Side-chain replacements in a nanobody designed against a bacterial ATPase

Our target is an AAA family ATPase from Lactococcus lactis.

Target sequence: MAATIIKDGVTMIKDGVRIVIYGESFIDKSMTAQALSLATGIPYIPKPSEQRLLQSLFSKNEPKGLSFFELASLELKKMEERIQKETIFYKEGANFISDGSVLSEWMLAISYMNLDANTKSYKPKYLLRQLLNISDKKSSDLYLQAYGQVAKLHAKEWYSHVIELQEEQKEGLSAELKISLRGAFQNIGLEPINIIGNEIEKIDKIIQLLNLPQILSSKEALQQAKS

Starting nanobody, numbered sequentially along the chain: QVQLAETGGGLVQPGGARTLSCAASESVSSMEGIGWYRQAPGKPRELVAEIFKNGKIIYGDSLKGRFTISRDNAANTVNLQMNNLAPEDTALYYCNAYKQTRNSIYSYWGQGTQVTVSS

Co-folded model of the target and the binder:
Amino acid sequence: MAATIIKDGVTMIKDGVRIVIYGESFIDKSMTAQALSLATGIPYIPKPSEQRLLQSLFSKNEPKGLSFFELASLELKKMEERIQKETIFYKEGANFISDGSVLSEWMLAISYMNLDANTKSYKPKYLLRQLLNISDKKSSDLYLQAYGQVAKLHAKEWYSHVIELQEEQKEGLSAELKISLRGAFQNIGLEPINIIGNEIEKIDKIIQLLNLPQILSSKEALQQAKS
Amino acid sequence: QVQLAETGGGLVQPGGARTLSCAASESVSSMEGIGWYRQAPGKPRELVAEIFKNGKIIYGDSLKGRFTISRDNAANTVNLQMNNLAPEDTALYYCNAYKQTRNSIYSYWGQGTQVTVSS
């Protein structure tokens, strides 16, 4: 977390602004993150392409039929790519806006791996407990817990602000998953800022609450992100 | 812990006016943002108006200039003046504030006050 130093009446911020955007449907989240980047001039870090990784790792177009360990490998590769890109900016002391995060994407993957095939719903039974270092019950739980430790450490050290976008549509994250995600960030000291509003309002509110620079109006930024 | 209390709700005739008031347990001028949201039955909560620490105001798209937000530092309230009310303005109106505490910005909500515009 950034420390504030006051010297000769001047407030100084030691670290850059490293923002995570999560929540909403995946498309709306990416649109908001891209538009915020365009509006502020802060670099955008895209989510890793699952389609490209599926092709590269398994010669497949979708994750159906992958074993637990194949799915875990996919998620490990996604984590690696995200950490690599974020580290470049972090080392330079630069700002960034990350589309998702290592922690939130890991928790979504855990929920998918625990999905009962017949319910078609996410059941985050172990999400918070796994992030709180509960003891393992199976080899797969050990593997997921180890991933969680890396994700927690990275999120705690790399991110300065976490934005939780409020879903207006039915197809967002389940209430239980939202609570678990919020709790996971809170547990590592990153309080999510819940943002409610339409597309333009969300961008405007983030800029105002975080006192970000603005080089393009939120309306213009959103138009460019859509094109 | 910031406590927010809304007052001013009730039944209003179409075309009427009403002022909602949000009293805060801490200084309203210290909030990163403070404002009003509303939720009609069966609809998602939406922004009505928010005033930020630097004085900038954001109004929701659906208001068409009928609503005005103001901050009264002496009374320690944030007020929403609503004019030319219509049935579609019927909703539960909530006060919301964002407060920075050391390393984090926390969000706080009031219990809400009902505004009902008779048809």

All the structures and effects we discuss come from computation, and none has been measured in an experiment.

We begin with S29A in the nanobody's CDR1 and N103G in its CDR3, where neither original residue keeps a steady contact with the target. The variant is a better predicted binder. The new residues make no steady contact either, so the interface offers no explanation, and we cannot say which replacement matters. Both are carried into the parent sequence, our best design so far.

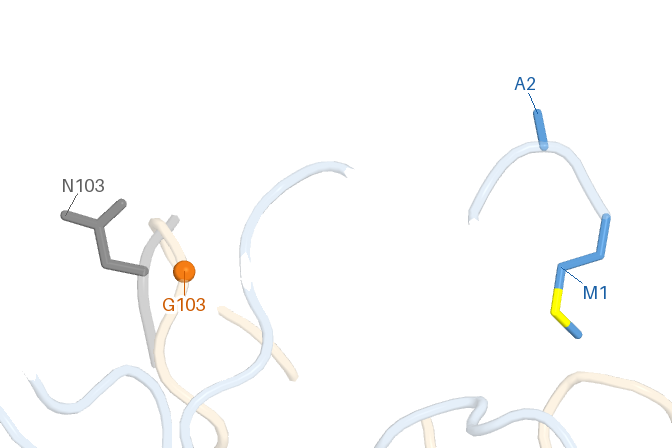
N103G near target M1 and A2, with the old side chain in gray, the new one in orange and target residues in blue. Throughout, dashed lines are the polar contacts of just the one model drawn; the text counts only contacts that most of the models share.

Next comes E32H in CDR1, where the glutamate only grazes L209 on a target helix. Predicted affinity falls sharply. The variant cannot be placed on the target with confidence, so we have no new contacts to read. The ring may fit poorly here, or the lost charge may matter. We keep E32.

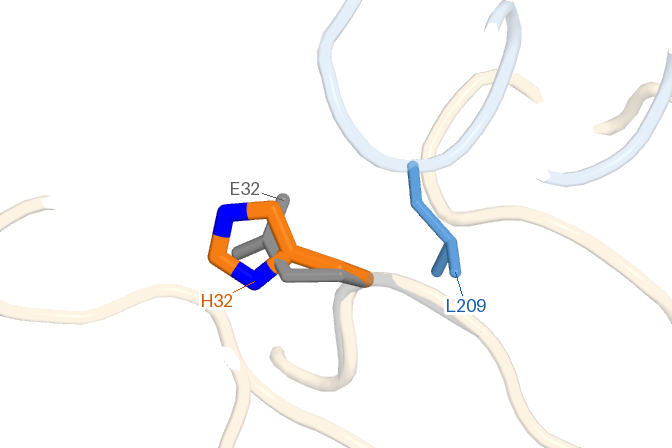
E32H, overlaid on the parent pose, beside target L209.

In CDR2, F52 lies against K205, Q208 and L209 of the target, and we try F52W. This variant scores far below the parent sequence, and no reliable binding mode emerges. Tryptophan is still aromatic, but its double ring is probably too large for this patch of helix. F52 stays.

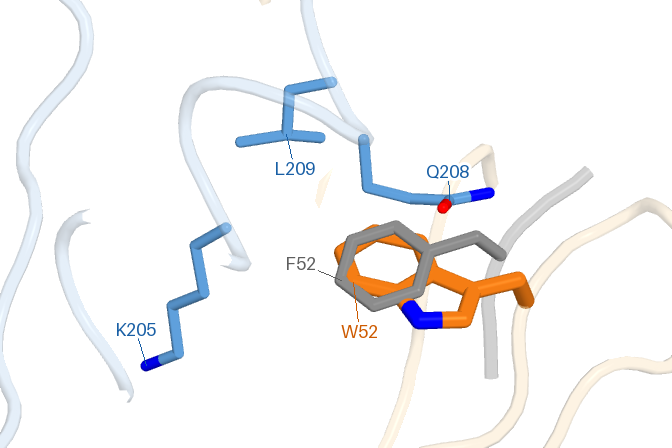
F52W with target K205, Q208 and L209.

Now we pair Y98F with T101I, both in CDR3. Y98 rests on target I193 and L209 and hydrogen bonds to the backbone of N194, while T101 has no steady partner. Computed binding goes down steeply. The nanobody adopts a different pose, with F98 out of steady contact and I101 against target E62 and P63. Losing the hydroxyl may loosen the original site, or the isoleucine may favor another. We keep neither replacement.

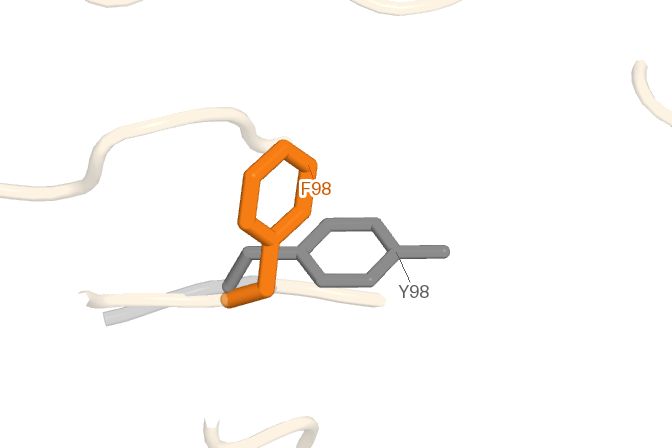
Y98F, with the earlier binder overlaid on the variant's pose and no target residue close enough to draw.

With F52L, we put a branched aliphatic side chain in place of the ring that covers target K205, Q208 and L209. The result is a much poorer predicted binder. The pose changes, and L52 has no lasting contact with the target. Hydrophobic character alone seems insufficient here, so the parent sequence retains phenylalanine.

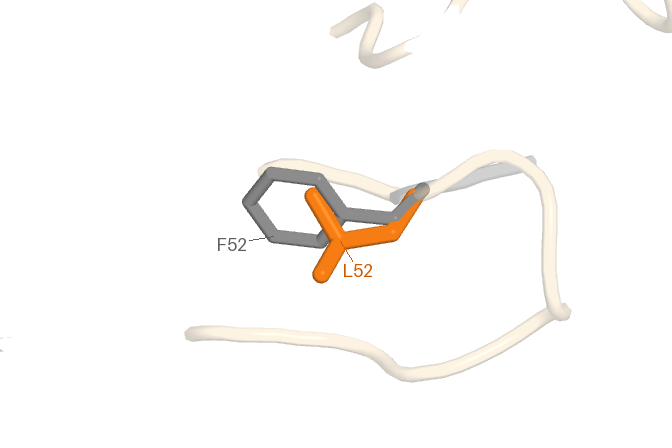
F52L, with the earlier binder overlaid on the variant's pose and no target residue within drawing range.

The next variant combines N54Q in CDR2 with I105Y in CDR3. N54 hydrogen bonds to target Q208, and I105 leans on target I193. Predicted affinity is essentially unchanged. Q54 hydrogen bonds to N211 and to the backbone of Q208, while Y105 meets H161, I193 and L210 and bonds to the backbone of L209. The wider reach brings no net gain, perhaps because burying polar groups has a cost, or because the replacements offset each other. The parent sequence stands.

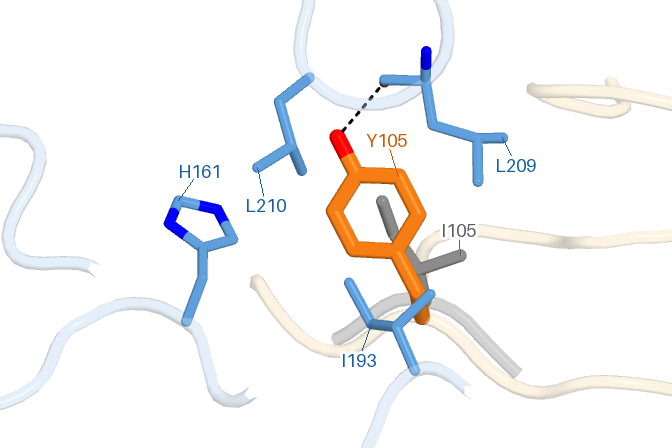
I105Y among target H161, I193, L209 and L210.

Consider Y98H, which replaces the tyrosine touching target I193, L209 and the N194 backbone. Predicted affinity rises. H98 gives up I193 and N194, keeps L209, and both presses against K205 and hydrogen bonds to it. A compact ring with a nitrogen that can accept a hydrogen bond plausibly suits this spot between a lysine and a leucine. H98 joins the parent sequence.

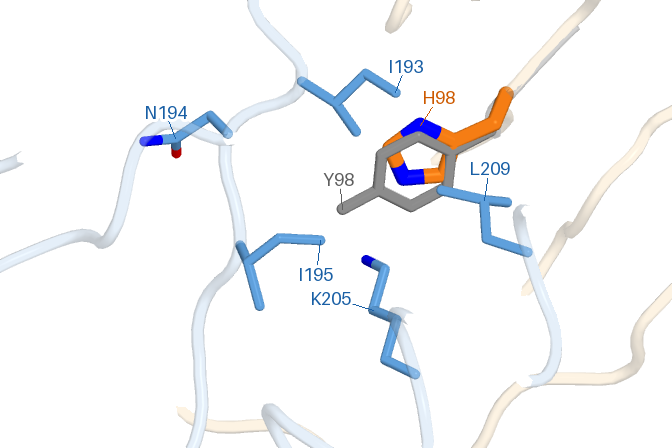
Y98H with target I193, N194, I195, K205 and L209.

The same target lysine, K205, sits against E50 of CDR2 and forms a salt bridge with it. When we make E50W, predicted affinity decreases greatly, and the complex has no dependable arrangement. The likely reason is that we remove the lysine's charge partner and crowd it with a bulky ring at once. We keep the glutamate.

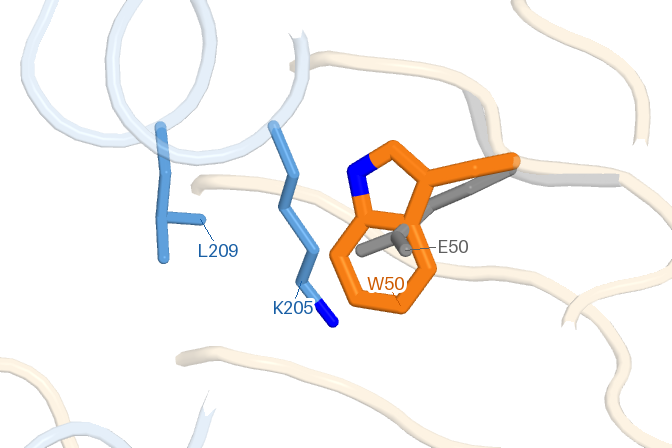
E50W, overlaid on the parent pose, near target K205 and L209.

G33 in CDR1 makes only glancing contact with target L209, and G33I gives it a branched side chain. Computed binding goes far down, with no trustworthy pose. There may be no room for a side chain, or the loop may need a backbone shape that glycine adopts easily. The parent sequence is unchanged.

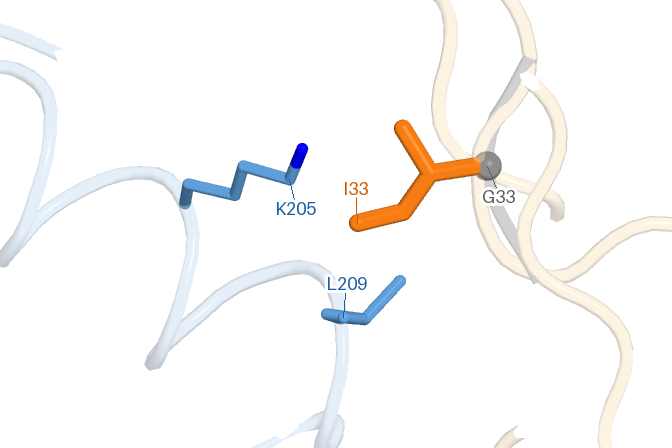
G33I, overlaid on the parent pose, near target K205 and L209.

F52T places a small polar residue where the phenyl ring meets target K205, Q208 and L209. The variant scores far below the parent sequence. It docks differently, and T52 finds no steady partner. Taken with tryptophan and leucine, this suggests that the site needs both the size and the flat shape of phenylalanine, which we retain.

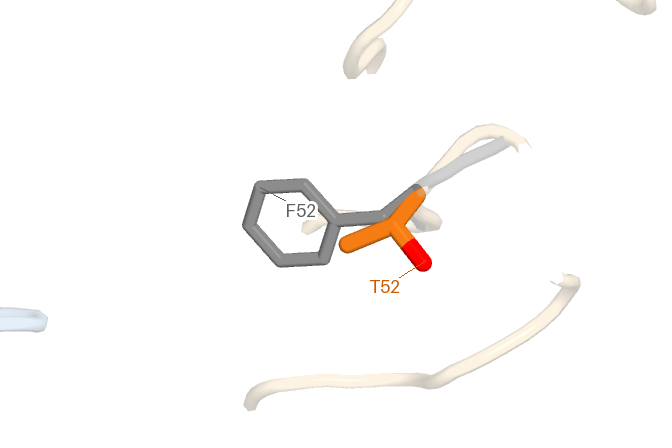
F52T, with the earlier binder overlaid on the variant's pose and no target residue near enough to show.

In CDR3, I105L exchanges the isoleucine resting on target I193 for its isomer. Predicted affinity falls a long way. L105 still touches I193 and adds L209, but the nanobody's H98 loses both its hydrogen bond and its packing with K205. The altered branching may disturb how the loop sits. Bulk alone is an unlikely cause, since the variant with tyrosine here held level, though in an earlier background. I105 stays.

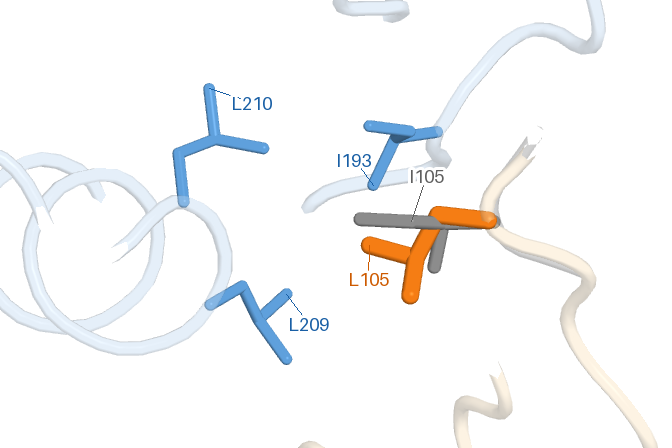
I105L with target I193, L209 and L210.

We turn to I58N in CDR2, where the isoleucine lies against D204 and K205 on the target helix. This is a far poorer predicted binder, and its position on the target is uncertain. Isoleucine presumably covers the nonpolar parts of those charged side chains in a way that a polar amide cannot. We leave I58 in place.

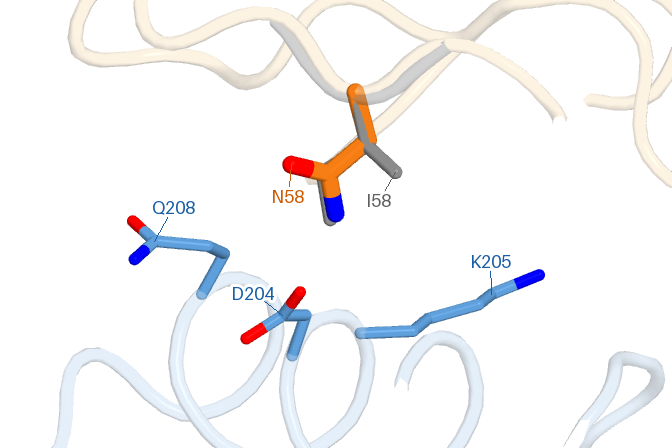
I58N, overlaid on the parent pose, beside target D204, K205 and Q208.

Now we make E32A and H98Y together. E32 brushes target L209, while H98 contacts L209 and K205 and hydrogen bonds to the lysine. Computed binding goes down. A32 still brushes L209, so the pose can survive without that charge. Y98 regains I193 and the N194 backbone and also hydrogen bonds to K205, but does not lie against it. The decline agrees with the earlier preference for histidine, perhaps reflecting its closer fit to the lysine, although E32A may contribute. Neither replacement is kept.

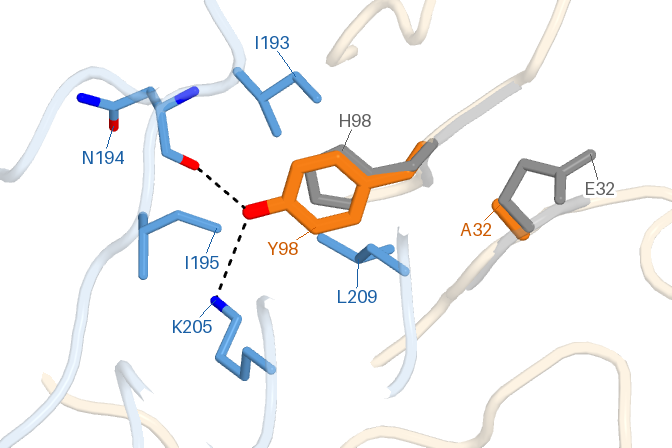
H98Y, made together with E32A, with target I193, N194, I195, K205 and L209.

Another pairing is G33N in CDR1 with S104I in CDR3. G33 is in marginal contact with target L209, and S104 with target G189 and E191. Predicted affinity decreases sharply. The pose shifts, neither new residue holds a steady contact, and H98 loses its hold on K205. Trouble at position 33 would fit what we saw with G33I, but the two effects cannot be separated. We discard both.

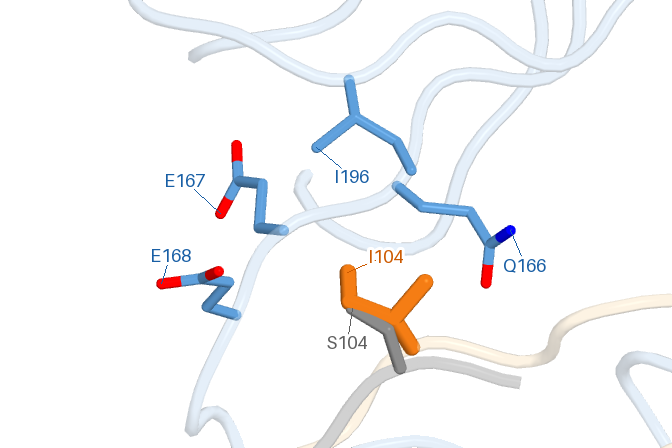
S104I, with the earlier binder overlaid on the variant's pose, near target Q166, E167, E168 and I196.

S104Q lengthens that same serine, which only just reaches target G189 and E191. The variant scores above the parent sequence. Q104 hydrogen bonds to the backbones of S160 and E191 and rests against L190. Glutamine appears long enough to bring its amide to the exposed backbone of these target loops, which serine is too short to do and isoleucine has no polar group for. We carry Q104 forward.

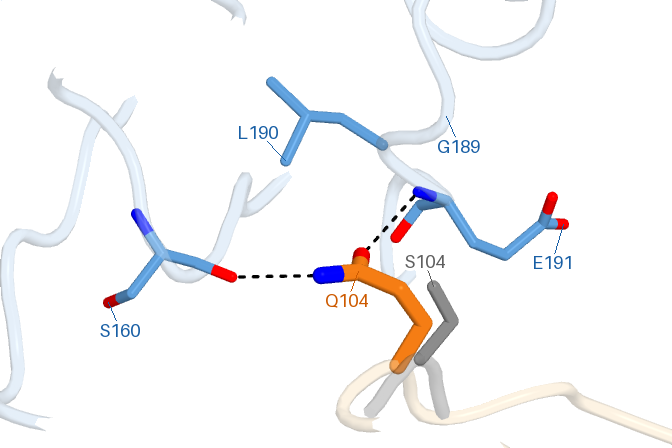
S104Q with target S160, G189, L190 and E191.

With I58T, we change the CDR2 isoleucine that, in the current parent sequence, leans on target D204. Predicted affinity falls steeply, and no convincing pose is found. Threonine keeps the branching but is shorter and more polar. Together with I58N, this points to a need for a sizeable nonpolar side chain, and I58 remains.

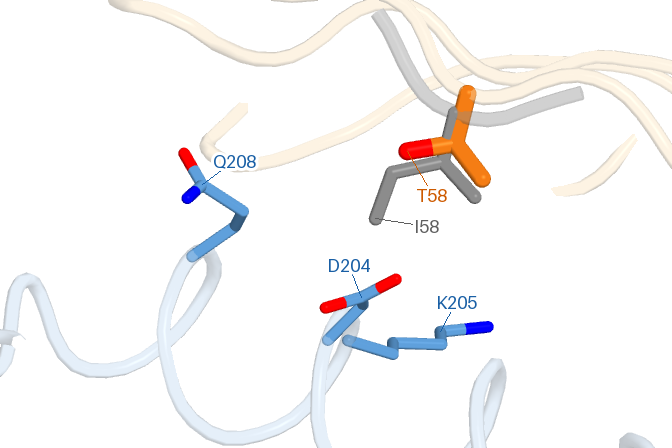
I58T, overlaid on the parent pose, beside target D204, K205 and Q208.

The best design therefore carries S29A, Y98H, N103G and S104Q. It is a far better predicted binder than the starting nanobody, and its interface is modelled with confidence.

Final sequence: QVQLAETGGGLVQPGGARTLSCAASESVASMEGIGWYRQAPGKPRELVAEIFKNGKIIYGDSLKGRFTISRDNAANTVNLQMNNLAPEDTALYYCNAHKQTRGQIYSYWGQGTQVTVSS

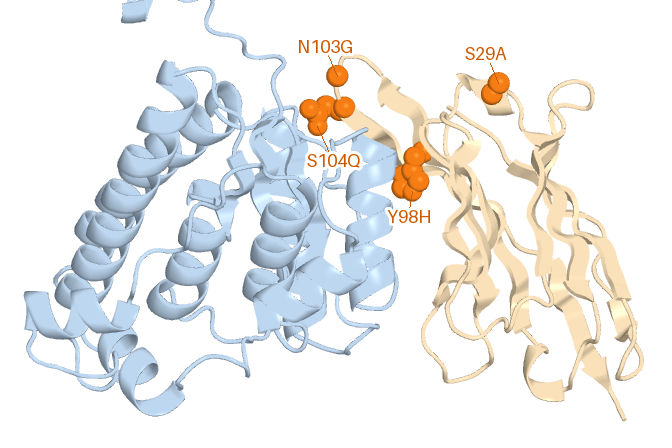
The whole final complex, with the target in pale blue, the nanobody in pale orange and side chains that differ from the start as orange spheres.

So what does this target want? The predictions favor a binder built around the helix face bearing D204, K205, Q208 and L209. Target K205 is central, met by a salt bridge from the nanobody's E50 and hydrogen bonds from Y37 and the small polar ring of H98. Beside it, the models prefer phenylalanine at binder position 52 and nonpolar isoleucine at 58, with N54 and K56 meeting target Q208.

On the neighboring target loops, the predictions favor a long polar side chain at binder position 104 to reach the backbone of S160 and E191, with I105 on target I193 and Y106 on target E191. The framework also takes part, with Y37 and W109 on target I196 and L47 and D61 at target E201, although we have not varied these positions.

The predictions argue against resizing F52, putting polar residues at 58, trading E50 for a bulky ring, or placing histidine at 32 or a large side chain at 33. They also disfavor leucine at 105, whose extra contact comes with the loss of H98's hold on the target lysine. Added contacts are most promising when they leave the arrangement around K205 intact.